The target is Antirestriction protein, with this sequence: MTHDQSSLTLDAPDRAEDTAPVITASVVPDAKRMQFLPSQFGLVGMLRVEMSIYAWMQNLCPAYNGGHWNFIELSNGGGYMVPTCAESFDLSVDGNGFEGRVSADAAGLIATTFALNALIWQGLDRLTDKYKQLIEFISHHPEQAAIRHAID

The starting design is a 70-residue minibinder: RIIPIYVVTIRYKGKVATKIILPSEGIRALRNFVKSFGKLINKPLEEVDELWQKKELSIDIEEYLVEVNN

In silico complex, binder last:
Amino acid sequence: MTHDQSSLTLDAPDRAEDTAPVITASVVPDAKRMQFLPSQFGLVGMLRVEMSIYAWMQNLCPAYNGGHWNFIELSNGGGYMVPTCAESFDLSVDGNGFEGRVSADAAGLIATTFALNALIWQGLDRLTDKYKQLIEFISHHPEQAAIRHAID
Amino acid sequence: RIIPIYVVTIRYKGKVATKIILPSEGIRALRNFVKSFGKLINKPLEEVDELWQKKELSIDIEEYLVEVNN
């Protein structure tokens, strides 16, 4: 007596969680790697973005010495890169006092976010939407507190 | 042995260009090919990039696996 009619006719739940978009992350397969950087950052600026990400990773983690990176696409249109040479990294951010160990995923997010922000300030305005898409994803990330502290 | 190749096709207003890019050539070869197509249509890379973003120009990248003898 208590159930089907109420589920069909009652007000929707008040909680936004049922209607909030979930941002999913996917590793770009090898077959699709060639199009990641141009699709995400544009043909003109893509090499500057890539090099900036590597430079930021080196700045944040002096022990980092290169290697393979995964490319990550987000369902909201954003994307970032993740170093695969280790499962975690000790990061140190001058200026805001962050020092801590984060997962490789978080390290990649931090490095990519710093790179996009720096390039936007240098005039690559088209990266602004990509930056916002990363910030949106970070706001639901399991390591949000550390990531927000690092990029603040 | 089997290796991948990438067939890149660019289309804009009836003009079509196709190039095979090997994995070892990377995204720089892709950028150079798109820049060459821009010259064909009298547009700098920046404009081709914008046309692609607006979906007025298409760039299709297809992987094919080919057998090669060692």

All structures and binding changes described here are computed predictions, not experimental observations.

The first design makes the edit I27->M in the binder's first helix, where the isoleucine sits against the target's M34, L37, M46 and L47. It ranks worse than the start, which stays the working design. Methionine keeps the other contacts but loses L47, so the compact, branched isoleucine probably fills this hydrophobic patch better than a flexible chain does.

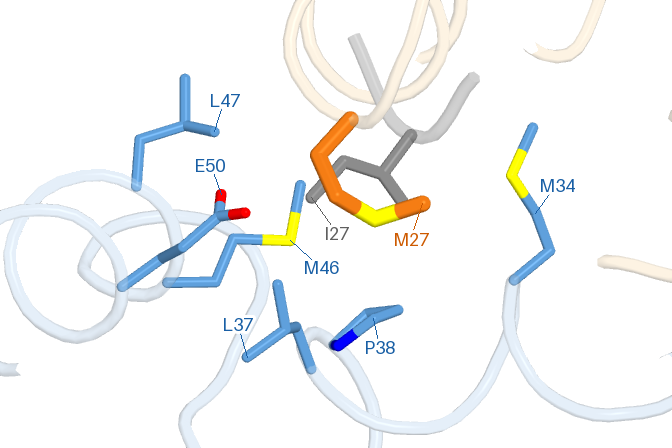
The binder edit I27->M, with the old side chain in gray, the new one in orange, and target residues M34, L37, P38, M46, L47 and E50 in blue. Dashes in these pictures mark polar contacts in a single prediction; only those that persist from model to model count as bonds in the text.

D49->W changes the binder's second helix. The aspartate touches G42 and L43 in a target loop, hydrogen-bonds to that loop's backbone at L43 and V44, and forms a salt bridge with target R126. Computed binding goes down sharply, and the binder can no longer be placed reliably on the target. Tryptophan cannot stand in for a carboxylate as a hydrogen-bond acceptor or charge partner, and its bulk may add to the problem.

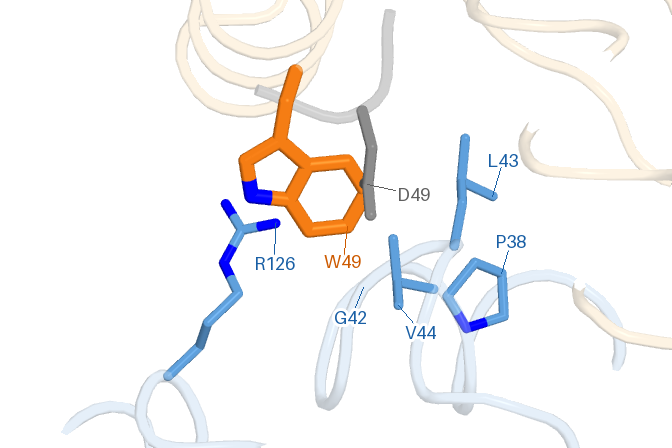
D49->W on the binder, beside target residues G42, L43, V44 and R126.

On the binder's third strand, I61->H replaces an isoleucine that rests against target Q35. This design scores far below the working design. Its position on the target is uncertain, so there are no new contacts to read. Although glutamine ends in a polar group, a small polar ring may be a poor substitute for the nonpolar surface that lies alongside it.

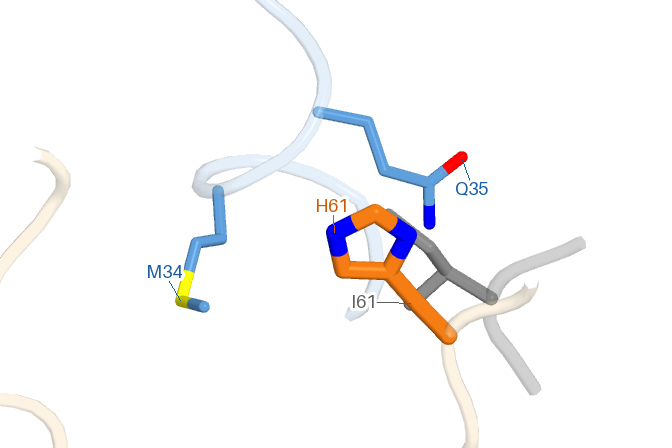
The binder's I61->H edit, with target residues M34 and Q35.

L45->A shortens a leucine in the binder's second helix that contacts L43 and V44 of the target loop. The edit is expected to hurt badly, and no dependable arrangement of the complex emerges. Alanine is presumably too short to cover these hydrophobic loop residues.

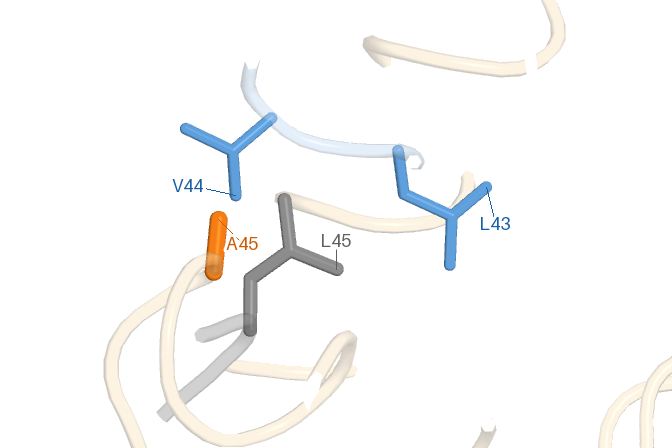
L45->A on the binder, facing the target's L43 and V44.

Next comes I21->W on the binder's second strand, where the isoleucine touches target M34. The design ranks far worse. Tryptophan still meets M34, and binder R31 even gains a hydrogen bond to the backbone of target L43, so the contacts do not explain the loss. The large ring may simply be hard to accommodate.

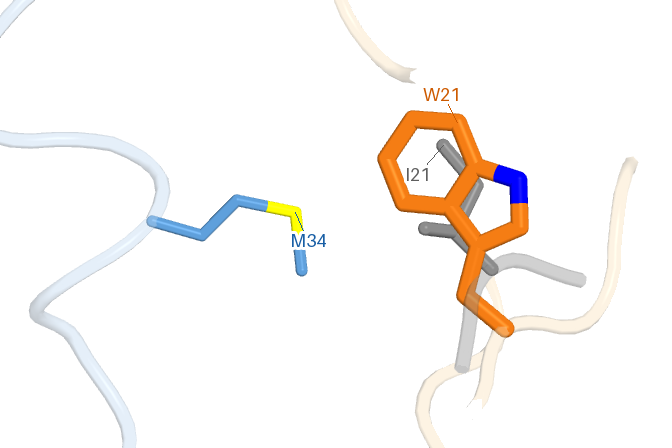
The binder edit I21->W, next to target M34.

E63->V, on the binder's third strand, replaces a glutamate lying against target A31. Computed binding goes down. Valine touches the same alanine, leaving no clear cause in the contacts, but trading the charge for a small hydrophobic group is evidently no benefit in itself.

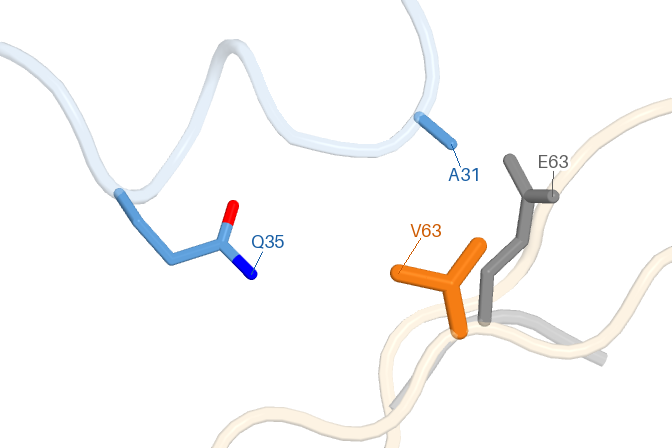
E63->V on the binder, with the target's A31 and Q35.

Back in the binder's first helix, L30->H alters a leucine that contacts target M34. The result scores below the working design. Histidine keeps that contact, but binder I27 loses target L47, and binder D49 loses its hydrogen bond to the backbone of target V44. A polar ring in these hydrophobic surroundings seems to disturb the fit beyond its own position.

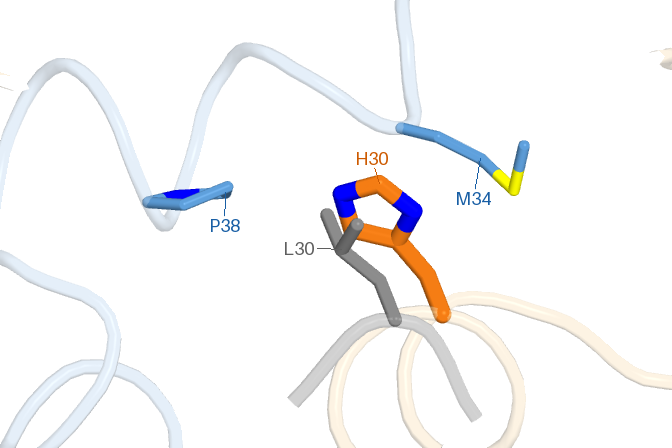
The binder's L30->H edit, near target residues M34 and P38.

L30->M puts methionine in place of the same binder leucine, beside target M34. This ranks worse too, leaving the starting sequence as the working design. The methionine reaches target P38 and L43 instead of M34, while binder I27 gains target P38 and gives up L37 and L47. Both replacements rearrange neighbouring contacts, which suggests that leucine's shape matters as well as its hydrophobicity.

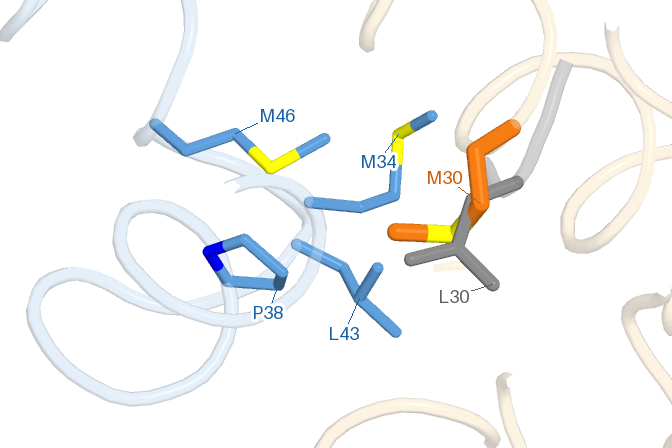
L30->M on the binder, among target residues M34, P38, L43 and M46.

One position along the binder's helix, R31->H replaces an arginine that lies against target M46. Computed binding goes up, and this becomes the working design. Histidine touches both M46 and L47 of the target, and new contacts appear elsewhere: binder I27 with target P38, binder L30 with target M46, and binder I59 with target L43. A compact, largely neutral ring plausibly lets the binder settle against this nonpolar surface more closely than a long, charged chain does.

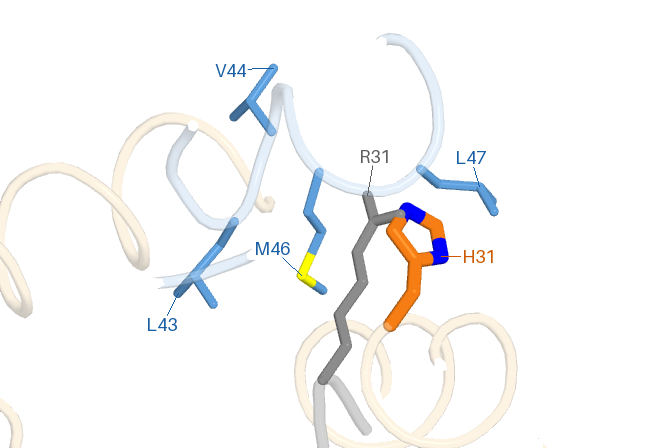
The binder edit R31->H, with target residues L43, V44, M46 and L47.

H31->I then exchanges that binder histidine, which spans target M46 and L47, for an aliphatic residue. The design scores far below the new working design and yields no trustworthy placement on the target. Hydrophobicity alone is apparently not enough here; a side chain that branches near the backbone may fit poorly where a flat ring sits well.

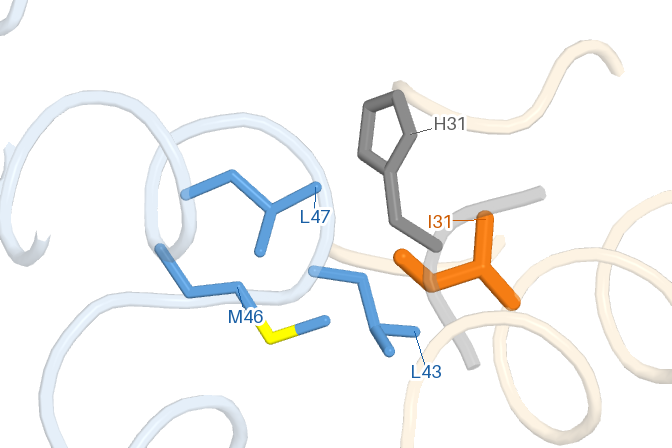
H31->I on the binder, opposite the target's L43, M46 and L47.

In the binder's second helix, W52->F trims a tryptophan that contacts target P38 and L43 in the working design. The ranking is about the same, and the tryptophan stays. Phenylalanine holds on to L43 but no longer reaches P38, suggesting that a smaller aromatic ring does most of what is needed here.

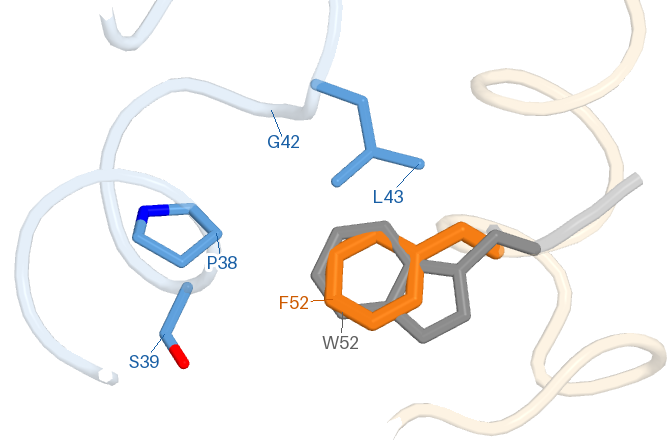
The binder's W52->F edit, with target residues P38, S39, G42 and L43.

R28->L removes a charge from the binder's first helix, where the arginine leans on target L47. Computed binding is essentially unchanged, and the edit is not carried forward. Leucine makes the same contact, so the arginine's aliphatic stem probably already supplies the useful surface.

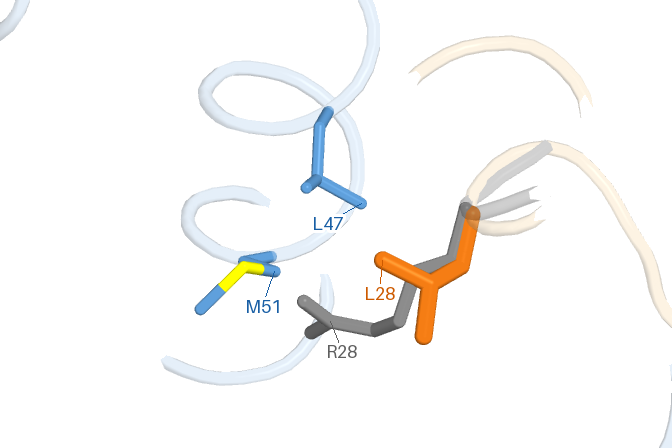
R28->L on the binder, alongside target L47 and M51.

Further along that helix, V34->T adds a hydroxyl in place of a methyl on the binder valine that touches target L43. The design scores about level with the working design, which keeps its valine. Threonine also touches L43, and its nearly identical shape may be why the extra polarity is tolerated.

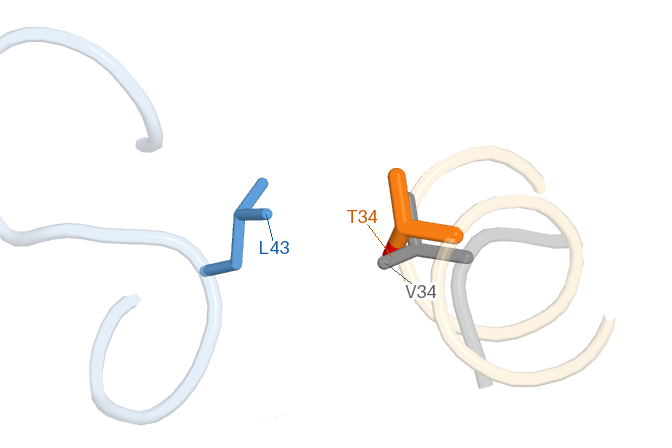
The binder edit V34->T, beside target L43.

I21->Y returns to the binder's second strand, where the isoleucine now only grazes target M34. This edit is expected to hurt. Tyrosine makes fuller contact with M34, but binder L30 loses its own contact with that methionine. Taken with the tryptophan result, this suggests that a large aromatic at position 21 crowds the site more than it fills it.

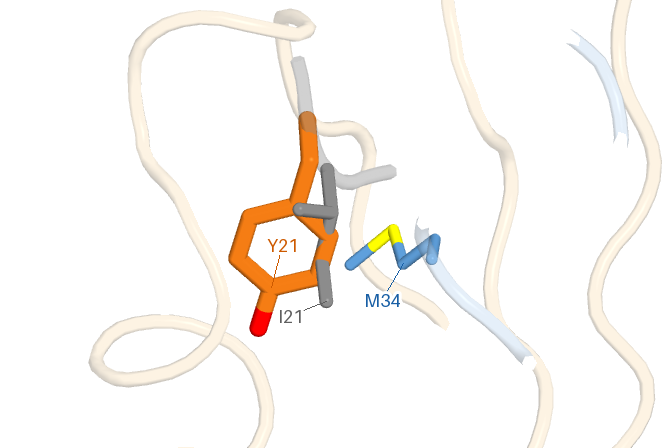
I21->Y on the binder, shown with the target's M34.

With R28->D, the binder arginine next to target L47 gives way to a short residue of opposite charge. The design ranks worse. Aspartate scarcely reaches L47. Since neutral leucine is tolerated here, losing the positive charge is unlikely to be the cause; the shorter reach, or a carboxylate close to a nonpolar residue, is a better explanation.

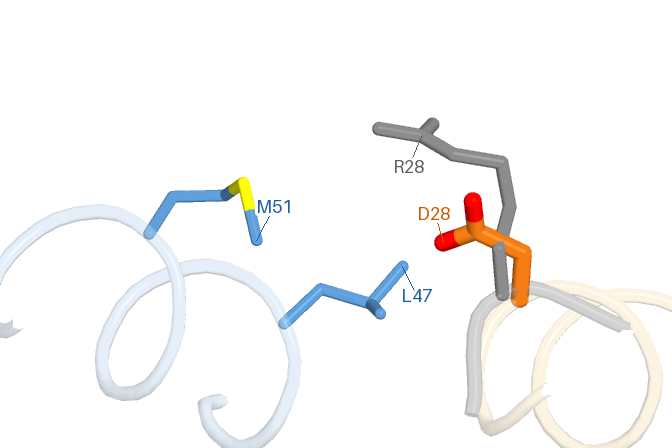
The binder's R28->D edit, near target residues L47 and M51.

I61->Y places an aromatic ring on the binder's third strand, where the working design's isoleucine contacts target M34 and Q35. Computed binding holds roughly steady, and isoleucine is retained. Tyrosine preserves these contacts, and binder I21 comes more fully against target M34. The earlier loss with histidine therefore seems to reflect its polarity more than its being a ring, although that edit was made on the starting sequence.

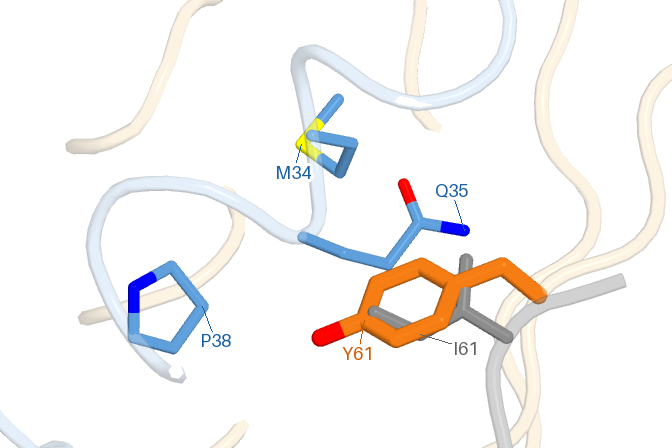
I61->Y on the binder, with target residues M34, Q35 and P38.

D49->I revisits the binder aspartate that lies against target G42, L43 and V44, hydrogen-bonds to the backbone of L43 and V44, and pairs with target R126. It ranks far worse, with no reliable bound arrangement. Isoleucine is much smaller than tryptophan and also costs heavily, so the likely common cause is the loss of the carboxylate's polar interactions.

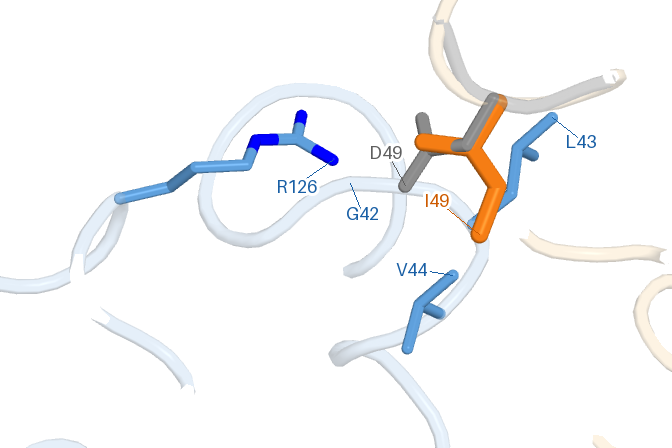
The binder variant D49->I laid onto the working design's pose, with target residues G42, L43, V44 and R126.

E63->Y replaces the glutamate on the binder's third strand that touches target A31. The design scores above the working design and takes its place, carrying H31 along. Tyrosine keeps A31 and extends to target D30. Removing a negative charge near that aspartate may help, but valine also removed it and ranked worse on the starting sequence, so the ring's reach and broad surface probably matter.

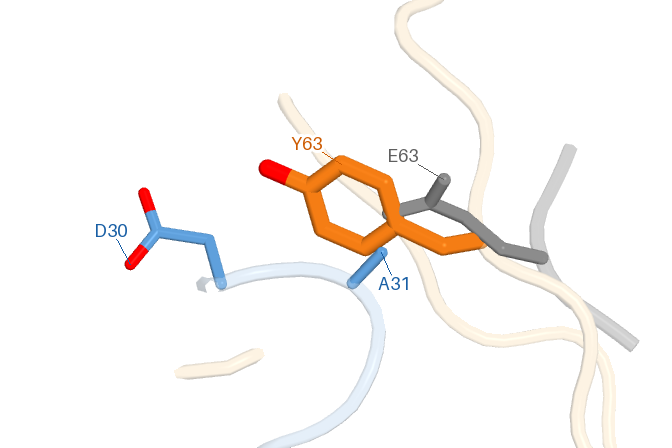
The binder edit E63->Y, against the target's D30 and A31.

R28->L is now made with Y63 in place, the binder arginine still resting on target L47. There is no appreciable change in computed binding, and arginine stays. Leucine again contacts L47, consistent with a position that needs some nonpolar reach but gains little from a positive charge.

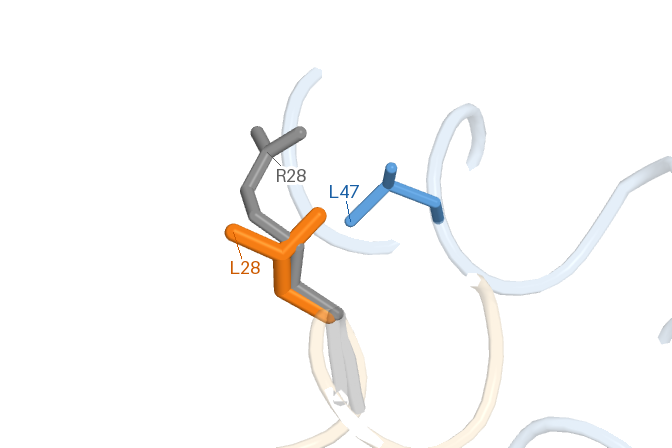
R28->L on the binder, next to target L47.

The best design overall carries R31->H/E63->Y and ranks far better than the start, with a confidently predicted interface. Its sequence is: RIIPIYVVTIRYKGKVATKIILPSEGIRALHNFVKSFGKLINKPLEEVDELWQKKELSIDIEYYLVEVNN

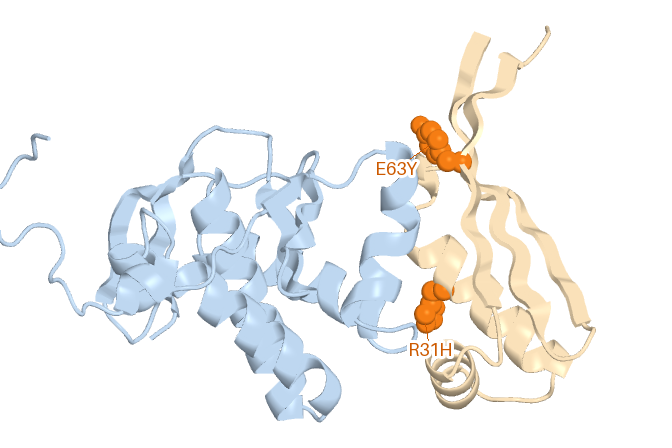
The whole final complex, with the target in pale blue, the binder in pale orange, and the changed binder side chains H31 and Y63 as orange spheres.

The predictions favor a binder that covers the target's hydrophobic surface, formed by M34, L37, P38, L43, V44, M46 and L47, with closely fitting side chains. In the binder's first helix, that means isoleucine at 27, leucine at 30 and histidine at 31. In its second helix, they favor leucine at 45 over the target's L43 and V44, and aspartate at 49 to hydrogen-bond to the backbone of those same residues. These bonds persist in the final complex while the salt bridge to target R126 does not, so they may be the more important part of the aspartate's role. On the binder's third strand, a sizeable, mostly nonpolar residue suits 61, against target M34 and Q35, and tyrosine suits 63, against target D30 and A31.

Other binder positions allow some freedom: arginine or leucine at 28, valine or threonine at 34, and tryptophan or phenylalanine at 52 rank about equally. The changes to avoid, by these predictions, are hydrophobic replacements for D49, shortening L45 to alanine, large aromatics at 21, isoleucine at 31, histidine at 30 or 61, methionine at 27 or 30, aspartate at 28 and valine at 63. Even on this largely nonpolar site, the predictions favor matched shape and intact hydrogen bonds to the target loop over added bulk or hydrophobicity alone.